Biochemist: The target is a ketosteroid isomerase-like protein from Bacteroidota: MSNREILEKANEAFSRGDYEGFLTYCTEDTKWTYVGDRILDGKDKVREYLANAYDESTFQINRYVESGDDLVAIGSIQLKDDRGKIVNYAFCDVWKFRDGKMAELNAFVIKN

The starting antibody Fv, numbered sequentially along each chain, is: VH: EVQLVQSGAEVKKPGESLKISCKGSGYDFTSGRAGWVRQMPGKGLEWMGDIKLKHSIAYYSEKFKVQVTISADKSISTAYLQWSSLKASDTAMYYCARTRGGGSKYFAYWGQGTLVTVSS VL: DIVMTQTPLSLSVTPGQPASISCRSSQSVESILKPNGLHWYLQKPGQSPQLLIYEVSNRAEGVPDRFSGSGSGTDFTLKISRVEAEDVGVYYCMQTLEFPRTFGQGTKVEIK

Modelled complex:
């Protein structure tokens, strides 16, 4: 599978709430940096974040840029605020793969 | 109108099992999270854990993780808190609570509480 | 775990006078991507807790405008502009930025 296909399968698992399924596509030492916000070091921190962060979300990836072990996914995600209003964010997720697994994320997320 | 109705008070002995319930009405039961909060006699509030109802995924405070199980039955709009083996130190008031839904994480709605007394 | 520290733990107020309760967290409870994760509850004598203020400064439905919340980062304040007899009870702050969710120790408010 290409790195894009791996990410797409991981996102399918995420979308159905299968976070353990998502994590099978990550390296054990996976490290996620939400730039300007926080760092999630390791699968346990990622699991905690997924369980807490995205209760009722939808997202679309509009564009991929691939180069070697790097895959950039550019798109938008919709989250509900505390009043049920949909808030839209643009994202640029920079993934680095190692041995066919997601090893690093640098996420740039901006409220529209 | 949103209502959370908890099962009645319990008097138990150490080592016994217990499952208490919290039935919701007046809202989409599968939206948001249902949580459990302990209040020991004369003490403050402690978050025990919550369950994301859409996918039935529970997350626990480390203190309670191996001592209790949080579950839900969507078909009857009910959340549960369960012990396999009660201890005297489990004597407390237990509140169920619900988030507002969407992305909110605060508890907007609360049940009336279930008093659990565990004594020899 | 994020530790929430309230001061004072007890407060005795003459009716009609203001009251102020501080809540300090051991680390920031704010995030660029998430709603502010600081909330206030009131537990009146013999009753369940009730939501008072959500996401730092928003009054819950039915809460009088004499209640206000403010703060950022690690330092948050609940103010009651004029304390009334019905405001007696224990006030708790709570963070929901991350797991485990944690409450402050509570501030008991009484009437002189």
């Amino acid at each position: 599978m290409s790195n894009r296909e791996i990410l797409e399968k991981a996102n399918e698992a995420f979308s159905r709430g299968d976070y353990e399924g998502f994590l099978t596509y990550c390296t054990e030492d996976t490290k996620w940096t939400y730039v300007g916000d926080r760092i999630l070091d390791g699968k346990d921190k990622v699991r905690e974040y997924l369980a807490n962060a995205y209760d009722e979300s939808t997202f679309q990836i509009n564009r991929y840029v691939e180069s070697g072990d790097d895959l950039v996914a550019i798109g938008s995600i919709q989250l509900k605020d505390d009043r049920g209003k949909i808030v839209n964010y643009a994202f640029c997720d920079v993934w680095k793969f190692r041995d066919g697994k997601m090893a690093e994320l640098n996420a740039f997320v901006i409220k529209n | 109108e949103v209502q959370l109705v908890q099962s009645g008070a319990e008097v138990k002995k150490p080592g016994e099992s217990l499952k208490i319930s919290c039935k919701g009405s007046g809202y989409d039961f599968t939206s948001g999270r249902a949580g459990w909060v302990r209040q020991m006699p004369g003490k403050g509030l402690e978050w025990m854990g919550d369950i994301k109802l859409k996918h039935s995924i529970a997350y626990y405070s480390e203190k309670f993780k191996v001592q209790v199980t949080i579950s839900a039955d969507k078909s009857i709009s009910t959340a549960y808190l369960q012990w396999s083996s009660l201890k005297a130190s489990d004597t407390a008031m237990y509140y169920c609570a619900r988030t507002r839904g969407g992305g909110s994480k605060y508890f907007a709605y609360w049940g009336q509480g279930t008093l659990v007394t565990v004594s020899s | 775990d994020i530790v929430m520290t309230q001061t004072p733990l007890s407060l005795s107020v003459t009716p009609g006078q203001p009251a102020s309760i501080s809540c300090r967290s051991s680390q920031s409870v704010e995030s660029i991507l998430k709603p502010n994760g600081l909330h206030w509850y009131l537990q009146k004598p013999g009753q369940s807790p009730q939501l008072l203020i959500y996401e730092v400064s928003n009054r819950a439905e039915g809460v009088p405008d004499r209640f206000s919340g403010s703060g950022s980062g690690t330092d948050f304040t609940l103010k009651i502009s004029r304390v009334e007899a019905e405001d007696v009870g224990v006030y708790y702050c709570m963070q929901t930025l991350e797991f485990p969710r944690t409450f402050g120790q509570g501030t008991k408010v009484e009437i002189k």

Structural biologist: All the structures and binding changes here are computational predictions, not experimental observations.

Biochemist: The first step changes heavy-chain His55 to Thr. Is that variant predicted to bind the target worse?

Structural biologist: No, about equally. In CDR-H2, His55 rests against target Arg16 and Gly17, whereas Thr makes no lasting contact. That packing seems dispensable here. The starting design remains the template, the best design so far.

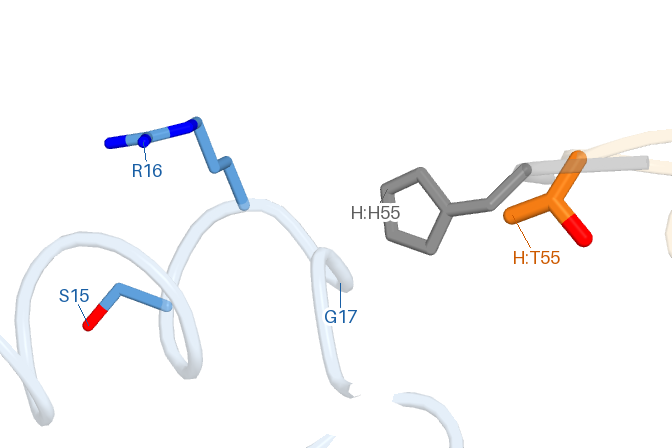
Heavy-chain His55 to Thr, with the old side chain gray, the new one orange, and target Ser15, Arg16 and Gly17 blue. Only one of the repeated predictions is pictured each time, with dashes for its possible hydrogen bonds; the text goes by what most predictions agree on, which may be fewer bonds.

Biochemist: Does combining light-chain Ser31 to His and Phe99 to Arg improve or worsen predicted binding?

Structural biologist: It worsens it greatly. Ser31 in CDR-L1 only grazes target Asp37 and Arg38, while Phe99 in CDR-L3 lies against target Glu48, Ala51 and Asn52. The variant cannot be placed reliably on the target, so its contacts offer no explanation. Neither mutation is kept.

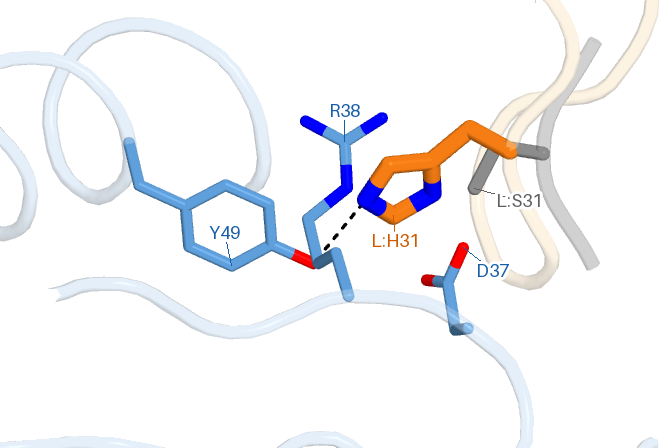
Light-chain Ser31 to His, with target Asp37, Arg38 and Tyr49.

Biochemist: With light-chain Ser31 to Tyr and Lys34 to Val, does the design gain or lose affinity?

Structural biologist: Neither; predicted affinity is conserved. Tyr31 meets target Asp37 and Arg38 and hydrogen-bonds to target Tyr49. Val34 removes a positive charge near target Arg38 and touches target Ala53. These CDR-L1 contacts look attractive but bring no net benefit, so the template stands.

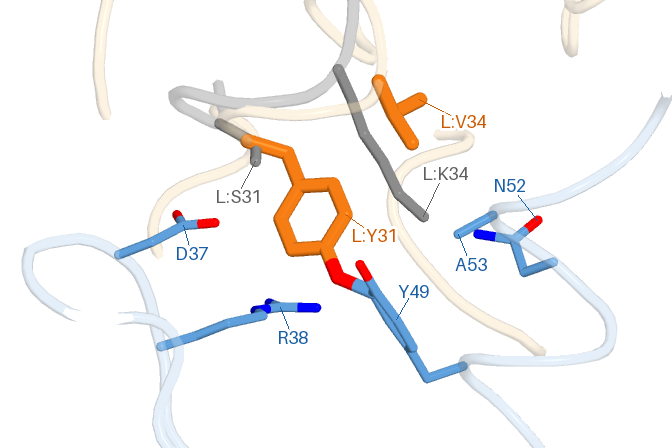
Light-chain Ser31 to Tyr and Lys34 to Val, with target Asp37, Arg38, Tyr49 and Ala53.

Biochemist: Would light-chain Phe99 to Leu disrupt binding?

Structural biologist: No, it enhances predicted binding. Leu keeps the packing against target Glu48, Ala51 and Asn52, and its backbone adds a hydrogen bond to Glu48. Nearby, light-chain Glu98 gains a salt bridge to target Lys45, and the light-chain Thr96 backbone bonds to target Asn52. The smaller hydrophobic side chain may let CDR-L3 settle more closely. This becomes the template.

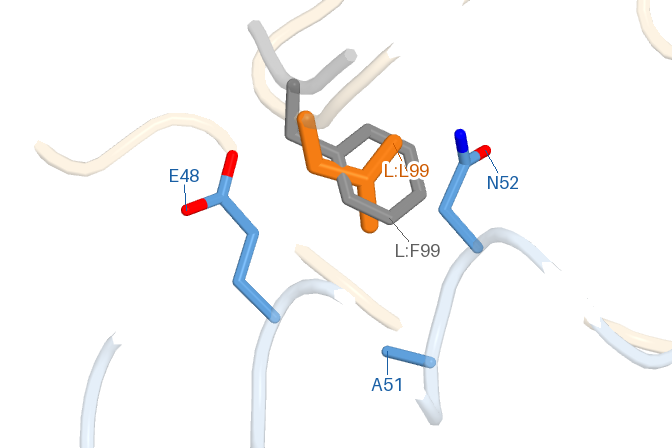
Light-chain Phe99 to Leu, with target Glu48, Ala51 and Asn52.

Biochemist: How would you characterise heavy-chain Thr30 to Ser together with light-chain Leu97 to Asp?

Structural biologist: Improved binding, as modelled. In CDR-L3, Asp97 replaces simple packing against target Arg38 with a salt bridge and keeps the backbone hydrogen bond to target Asn52, though light-chain Glu98 loses its own bridge to Arg38. Heavy-chain position 30 in CDR-H1 has no stable contact either way, so Asp is the likelier contributor, although it is not tested alone. Both carry forward.

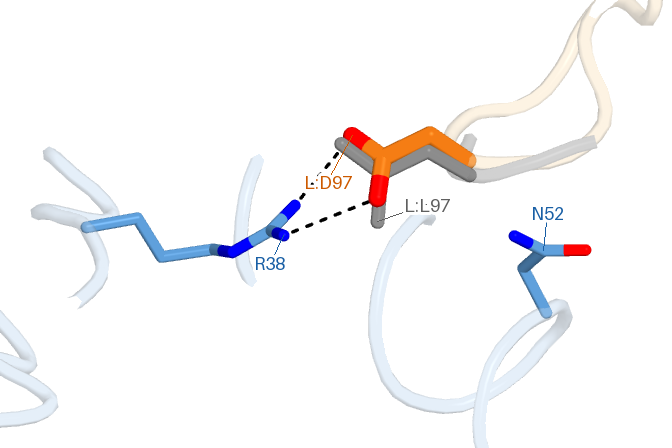
Light-chain Leu97 to Asp, with target Arg38 and Asn52.

Biochemist: Would light-chain Tyr54 to Trp make a stronger or weaker binder?

Structural biologist: Neither; it is predicted to be comparable. This framework Tyr hydrogen-bonds to target Arg83, while Trp leans on target Asp82 and Arg83. Light-chain Leu99 also loses its hold on target Glu48. The gains and losses may cancel, and the template keeps Tyr.

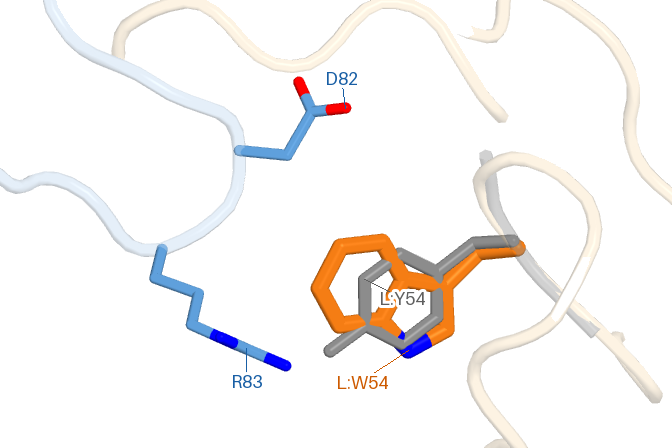
Light-chain Tyr54 to Trp, with target Asp82 and Arg83.

Biochemist: Is a variant with light-chain Asp97 to Tyr and Glu98 to Leu expected to bind worse?

Structural biologist: Yes, worse. CDR-L3 gives up its salt bridges to target Arg38 and Lys45. Tyr97 still hydrogen-bonds to Arg38, but Leu98 hardly reaches the target. Losing the charge pairing probably outweighs any relief from removing an acid beside target Glu48. Both acids stay in the template.

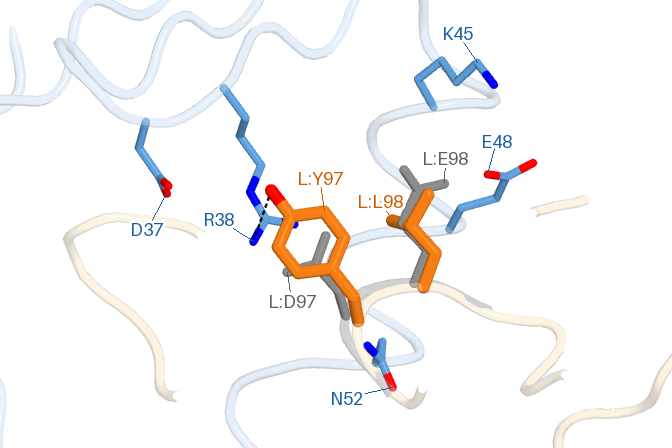
Light-chain Asp97 to Tyr and Glu98 to Leu, with target Arg38, Lys45, Glu48 and Asn52.

Biochemist: This step combines heavy-chain Ser104 to Gly and Lys105 to Ser with light-chain Leu99 to Arg. Does binding improve or worsen?

Structural biologist: It is predicted to worsen sharply. In CDR-H3, Lys105 pairs with target Asp55 and bonds to the target Asn52 backbone. Ser105 instead bonds to target Asp82, which Gly104 only brushes. Light-chain Arg99 loses most of Leu's packing. Arg there again accompanies a large loss, though the other mutations could share the blame. All are dropped.

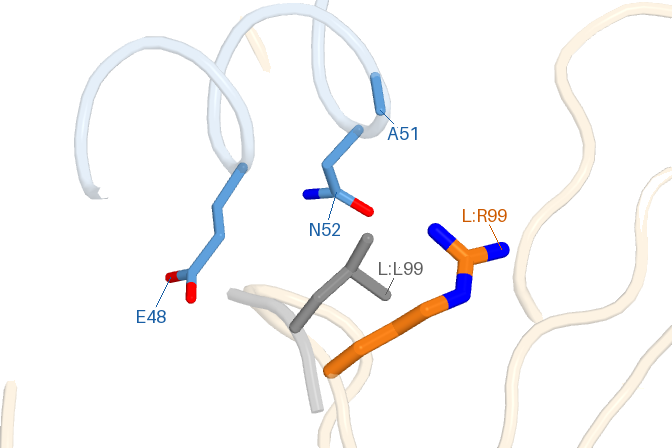
Light-chain Leu99 to Arg, with target Glu48, Ala51 and Asn52.

Biochemist: Does heavy-chain Tyr59 to Ile plus Ser104 to Ile gain or lose affinity against the template?

Structural biologist: It loses predicted affinity. Ile59 in CDR-H2 still touches target Ala51, and Ile104 in CDR-H3 still touches target Asp82. The cost may be indirect, since heavy-chain Tyr106 comes off Asp82 and light-chain Leu99 loses its backbone bond to target Glu48. The template is unchanged.

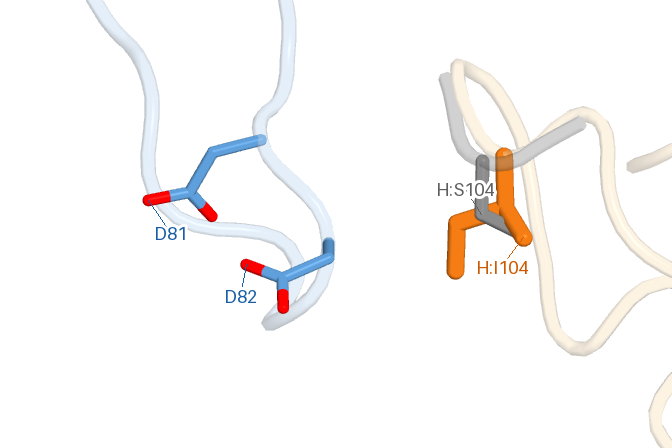
Heavy-chain Ser104 to Ile, with target Asp81 and Asp82.

Biochemist: Would heavy-chain Lys105 to Ile with light-chain Asp97 to Leu disrupt binding?

Structural biologist: Yes, modelled binding weakens. Ile105 rests on target Asn52 and Leu97 on target Arg38, but their predecessors' salt bridges to target Asp55 and Arg38 are gone. Hydrophobic contact seems a poor substitute for charge pairing at one or both sites, and neither mutation is adopted.

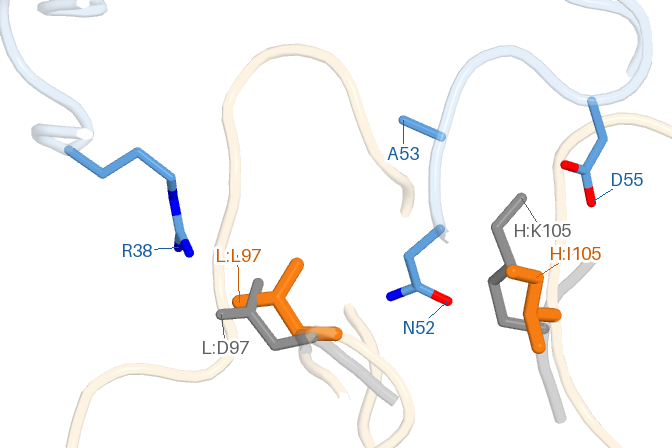
Light-chain Asp97 to Leu and heavy-chain Lys105 to Ile, with target Arg38, Asn52, Ala53 and Asp55.

Biochemist: Characterise the outcome of heavy-chain Arg33 to Tyr.

Structural biologist: Severely impaired binding is predicted. From CDR-H1, Arg33 forms a salt bridge with target Asp55 and hydrogen-bonds to the target backbone at Ala51 and Asn52. Tyr manages only a hydrogen bond to Asp55. A neutral hydroxyl apparently cannot replace a guanidinium group, which offers both charge and several donors. Arg stays.

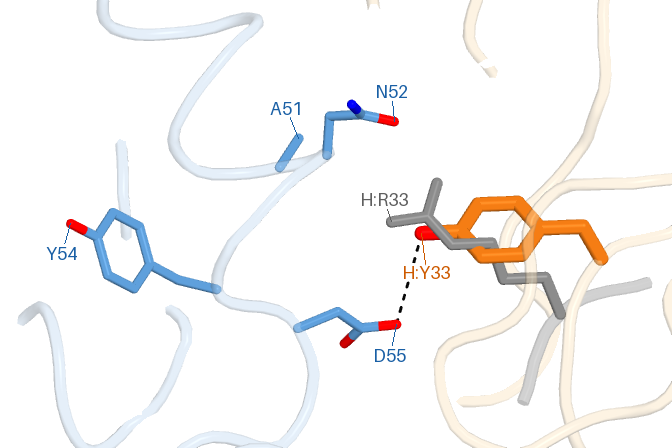
Heavy-chain Arg33 to Tyr, with target Ala51, Asn52, Tyr54 and Asp55.

Biochemist: With heavy-chain His55 to Phe and Gly102 to Ser, plus light-chain Lys34 to His, would you expect a stronger or weaker binder?

Structural biologist: Stronger, by prediction. Phe55 stays against target Arg16 and Gly17, though without His's hydrogen bond. The other two positions previously only skim the target. Now Ser102 in CDR-H3 meets target Glu56, and His34 nestles against target Ala53 and bonds to its backbone. Heavy-chain Lys105 loses its salt bridge, yet the combination wins. No single mutation can take the credit, and all three enter the template.

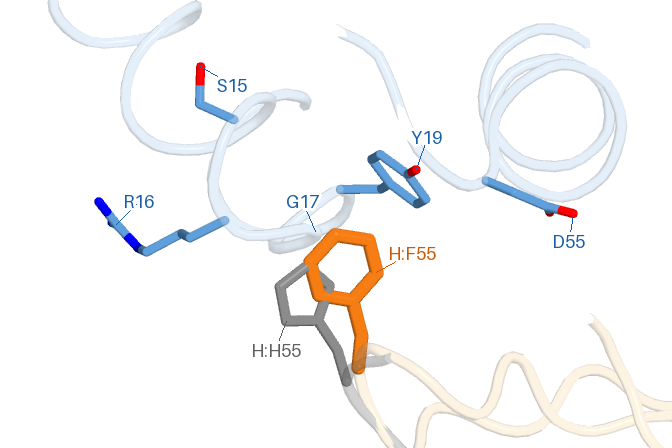
Heavy-chain His55 to Phe, with target Arg16, Gly17 and Tyr19.

Biochemist: Is the heavy-chain Gly103 to Tyr variant going to bind worse?

Structural biologist: Yes, it is computed to be worse. Gly in CDR-H3 scarcely contacts the target, whereas Tyr lies along target Leu79, Lys80 and Asp81 and hydrogen-bonds to target Tyr89. Heavy-chain Lys105 even regains its salt bridge. However, heavy-chain Arg33, Ser104 and Lys105 each lose packing, so the loop may need glycine's small size or flexibility. Gly is retained.

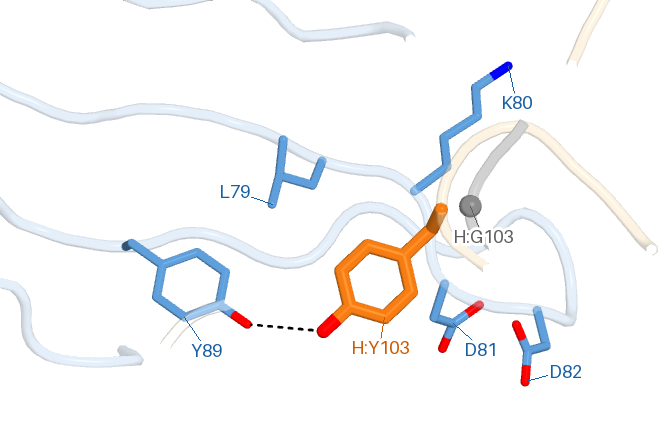
Heavy-chain Gly103 to Tyr, with target Leu79, Lys80, Asp81 and Tyr89.

Biochemist: Do light-chain Glu30 to Ile, Ile32 to Val and Leu99 to Asp together improve or worsen binding?

Structural biologist: They worsen predicted binding by a wide margin. In CDR-L1, Ile30 finds no stable partner, and Val32 loses Ile's backbone bond to target Asp37 and its packing on target Asp37 and Val109. Asp99 leaves target Ala51 and Asn52 and puts a negative charge beside target Glu48. Lost packing and repulsion plausibly both contribute. The template stands.

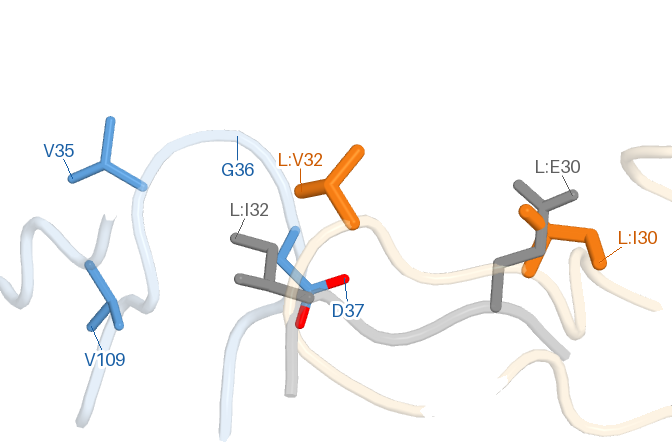
Light-chain Ile32 to Val and Glu30 to Ile, with target Val35, Gly36, Asp37 and Val109.

Biochemist: Does light-chain Glu30 to Ser gain or lose affinity?

Structural biologist: It gains predicted affinity. Glu30 only grazes target Asp37 and Arg38, whereas Ser30 hydrogen-bonds to Arg38 through its own backbone. Meanwhile, target Asp55 gains packing from heavy-chain Lys52 and a salt bridge from heavy-chain Lys105. Since the Ser side chain makes none of these contacts, the benefit may come from how the antibody sits. This becomes the template.

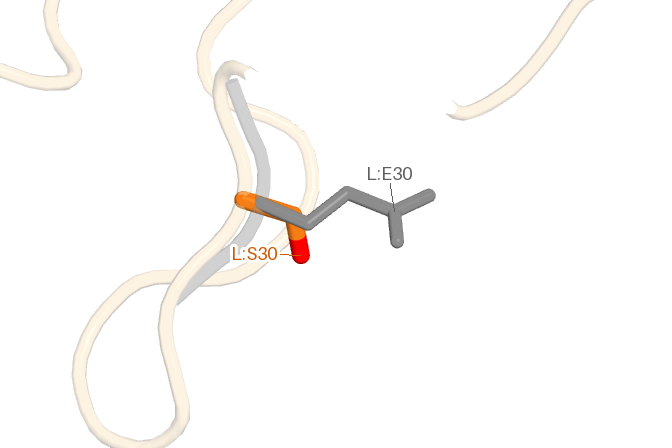
Light-chain Glu30 to Ser, with no target residue near enough to be drawn.

Biochemist: Would heavy-chain Arg33 to Val disrupt binding?

Structural biologist: Yes, predicted binding is weaker. The short, nonpolar Val loses Arg's contacts with target Ala51, Asn52 and Asp55. Heavy-chain Lys52 picks up a salt bridge to Asp55, which may cushion the loss, but Arg remains preferred.

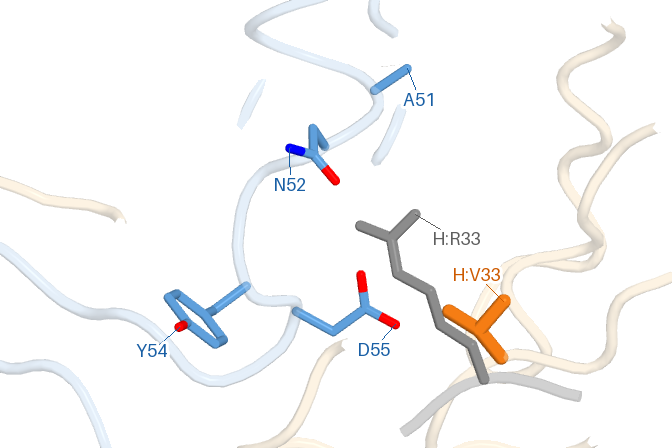
Heavy-chain Arg33 to Val, with target Ala51, Asn52, Tyr54 and Asp55.

Biochemist: Which design ranks best overall?

Structural biologist: The one carrying heavy-chain Thr30 to Ser, His55 to Phe and Gly102 to Ser, with light-chain Glu30 to Ser, Lys34 to His, Leu97 to Asp and Phe99 to Leu. Its interface is confidently modelled, and it is predicted to bind far better than the start.

Its sequence is: VH: EVQLVQSGAEVKKPGESLKISCKGSGYDFSSGRAGWVRQMPGKGLEWMGDIKLKFSIAYYSEKFKVQVTISADKSISTAYLQWSSLKASDTAMYYCARTRGSGSKYFAYWGQGTLVTVSS VL: DIVMTQTPLSLSVTPGQPASISCRSSQSVSSILHPNGLHWYLQKPGQSPQLLIYEVSNRAEGVPDRFSGSGSGTDFTLKISRVEAEDVGVYYCMQTDELPRTFGQGTKVEIK

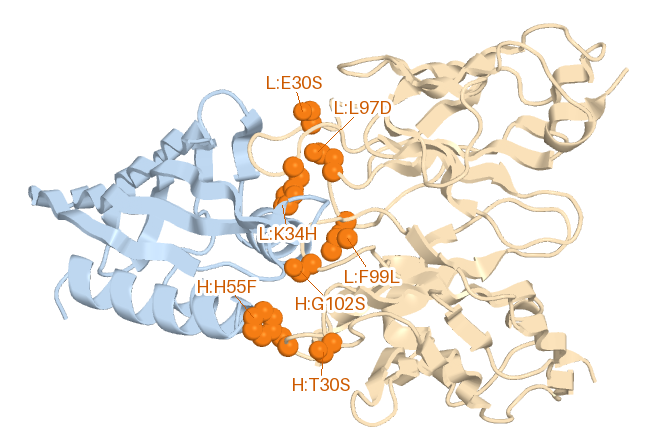
The whole final complex, with the target pale blue, the binder pale orange and side chains that differ from the start as orange spheres.

Biochemist: So what does this target want from a binder?

Structural biologist: The predictions favor a grip on the target stretch from Glu48 to Asp55. The clearest requirement is heavy-chain Arg33, which pairs with target Asp55 and bonds to the nearby target backbone, supported by heavy-chain Lys52 and Lys105. Light-chain position 99 favors a modest hydrophobic side chain, Leu, against target Glu48, Ala51 and Asn52. Near target Arg38, the preferences are a small Ser at light-chain 30 and, judging from combined mutations, an acidic Asp at light-chain 97.

The predictions argue against replacing heavy-chain Arg33 or putting a bulky ring at heavy-chain 103. Less directly, they disfavor a charge at light-chain 99 and swapping the salt-bridging residues for hydrophobic ones. Extra aromatic contact at light-chain 31 or 54 brings no predicted gain in these variants, so added contacts are best judged alongside what happens to the rest of the interface.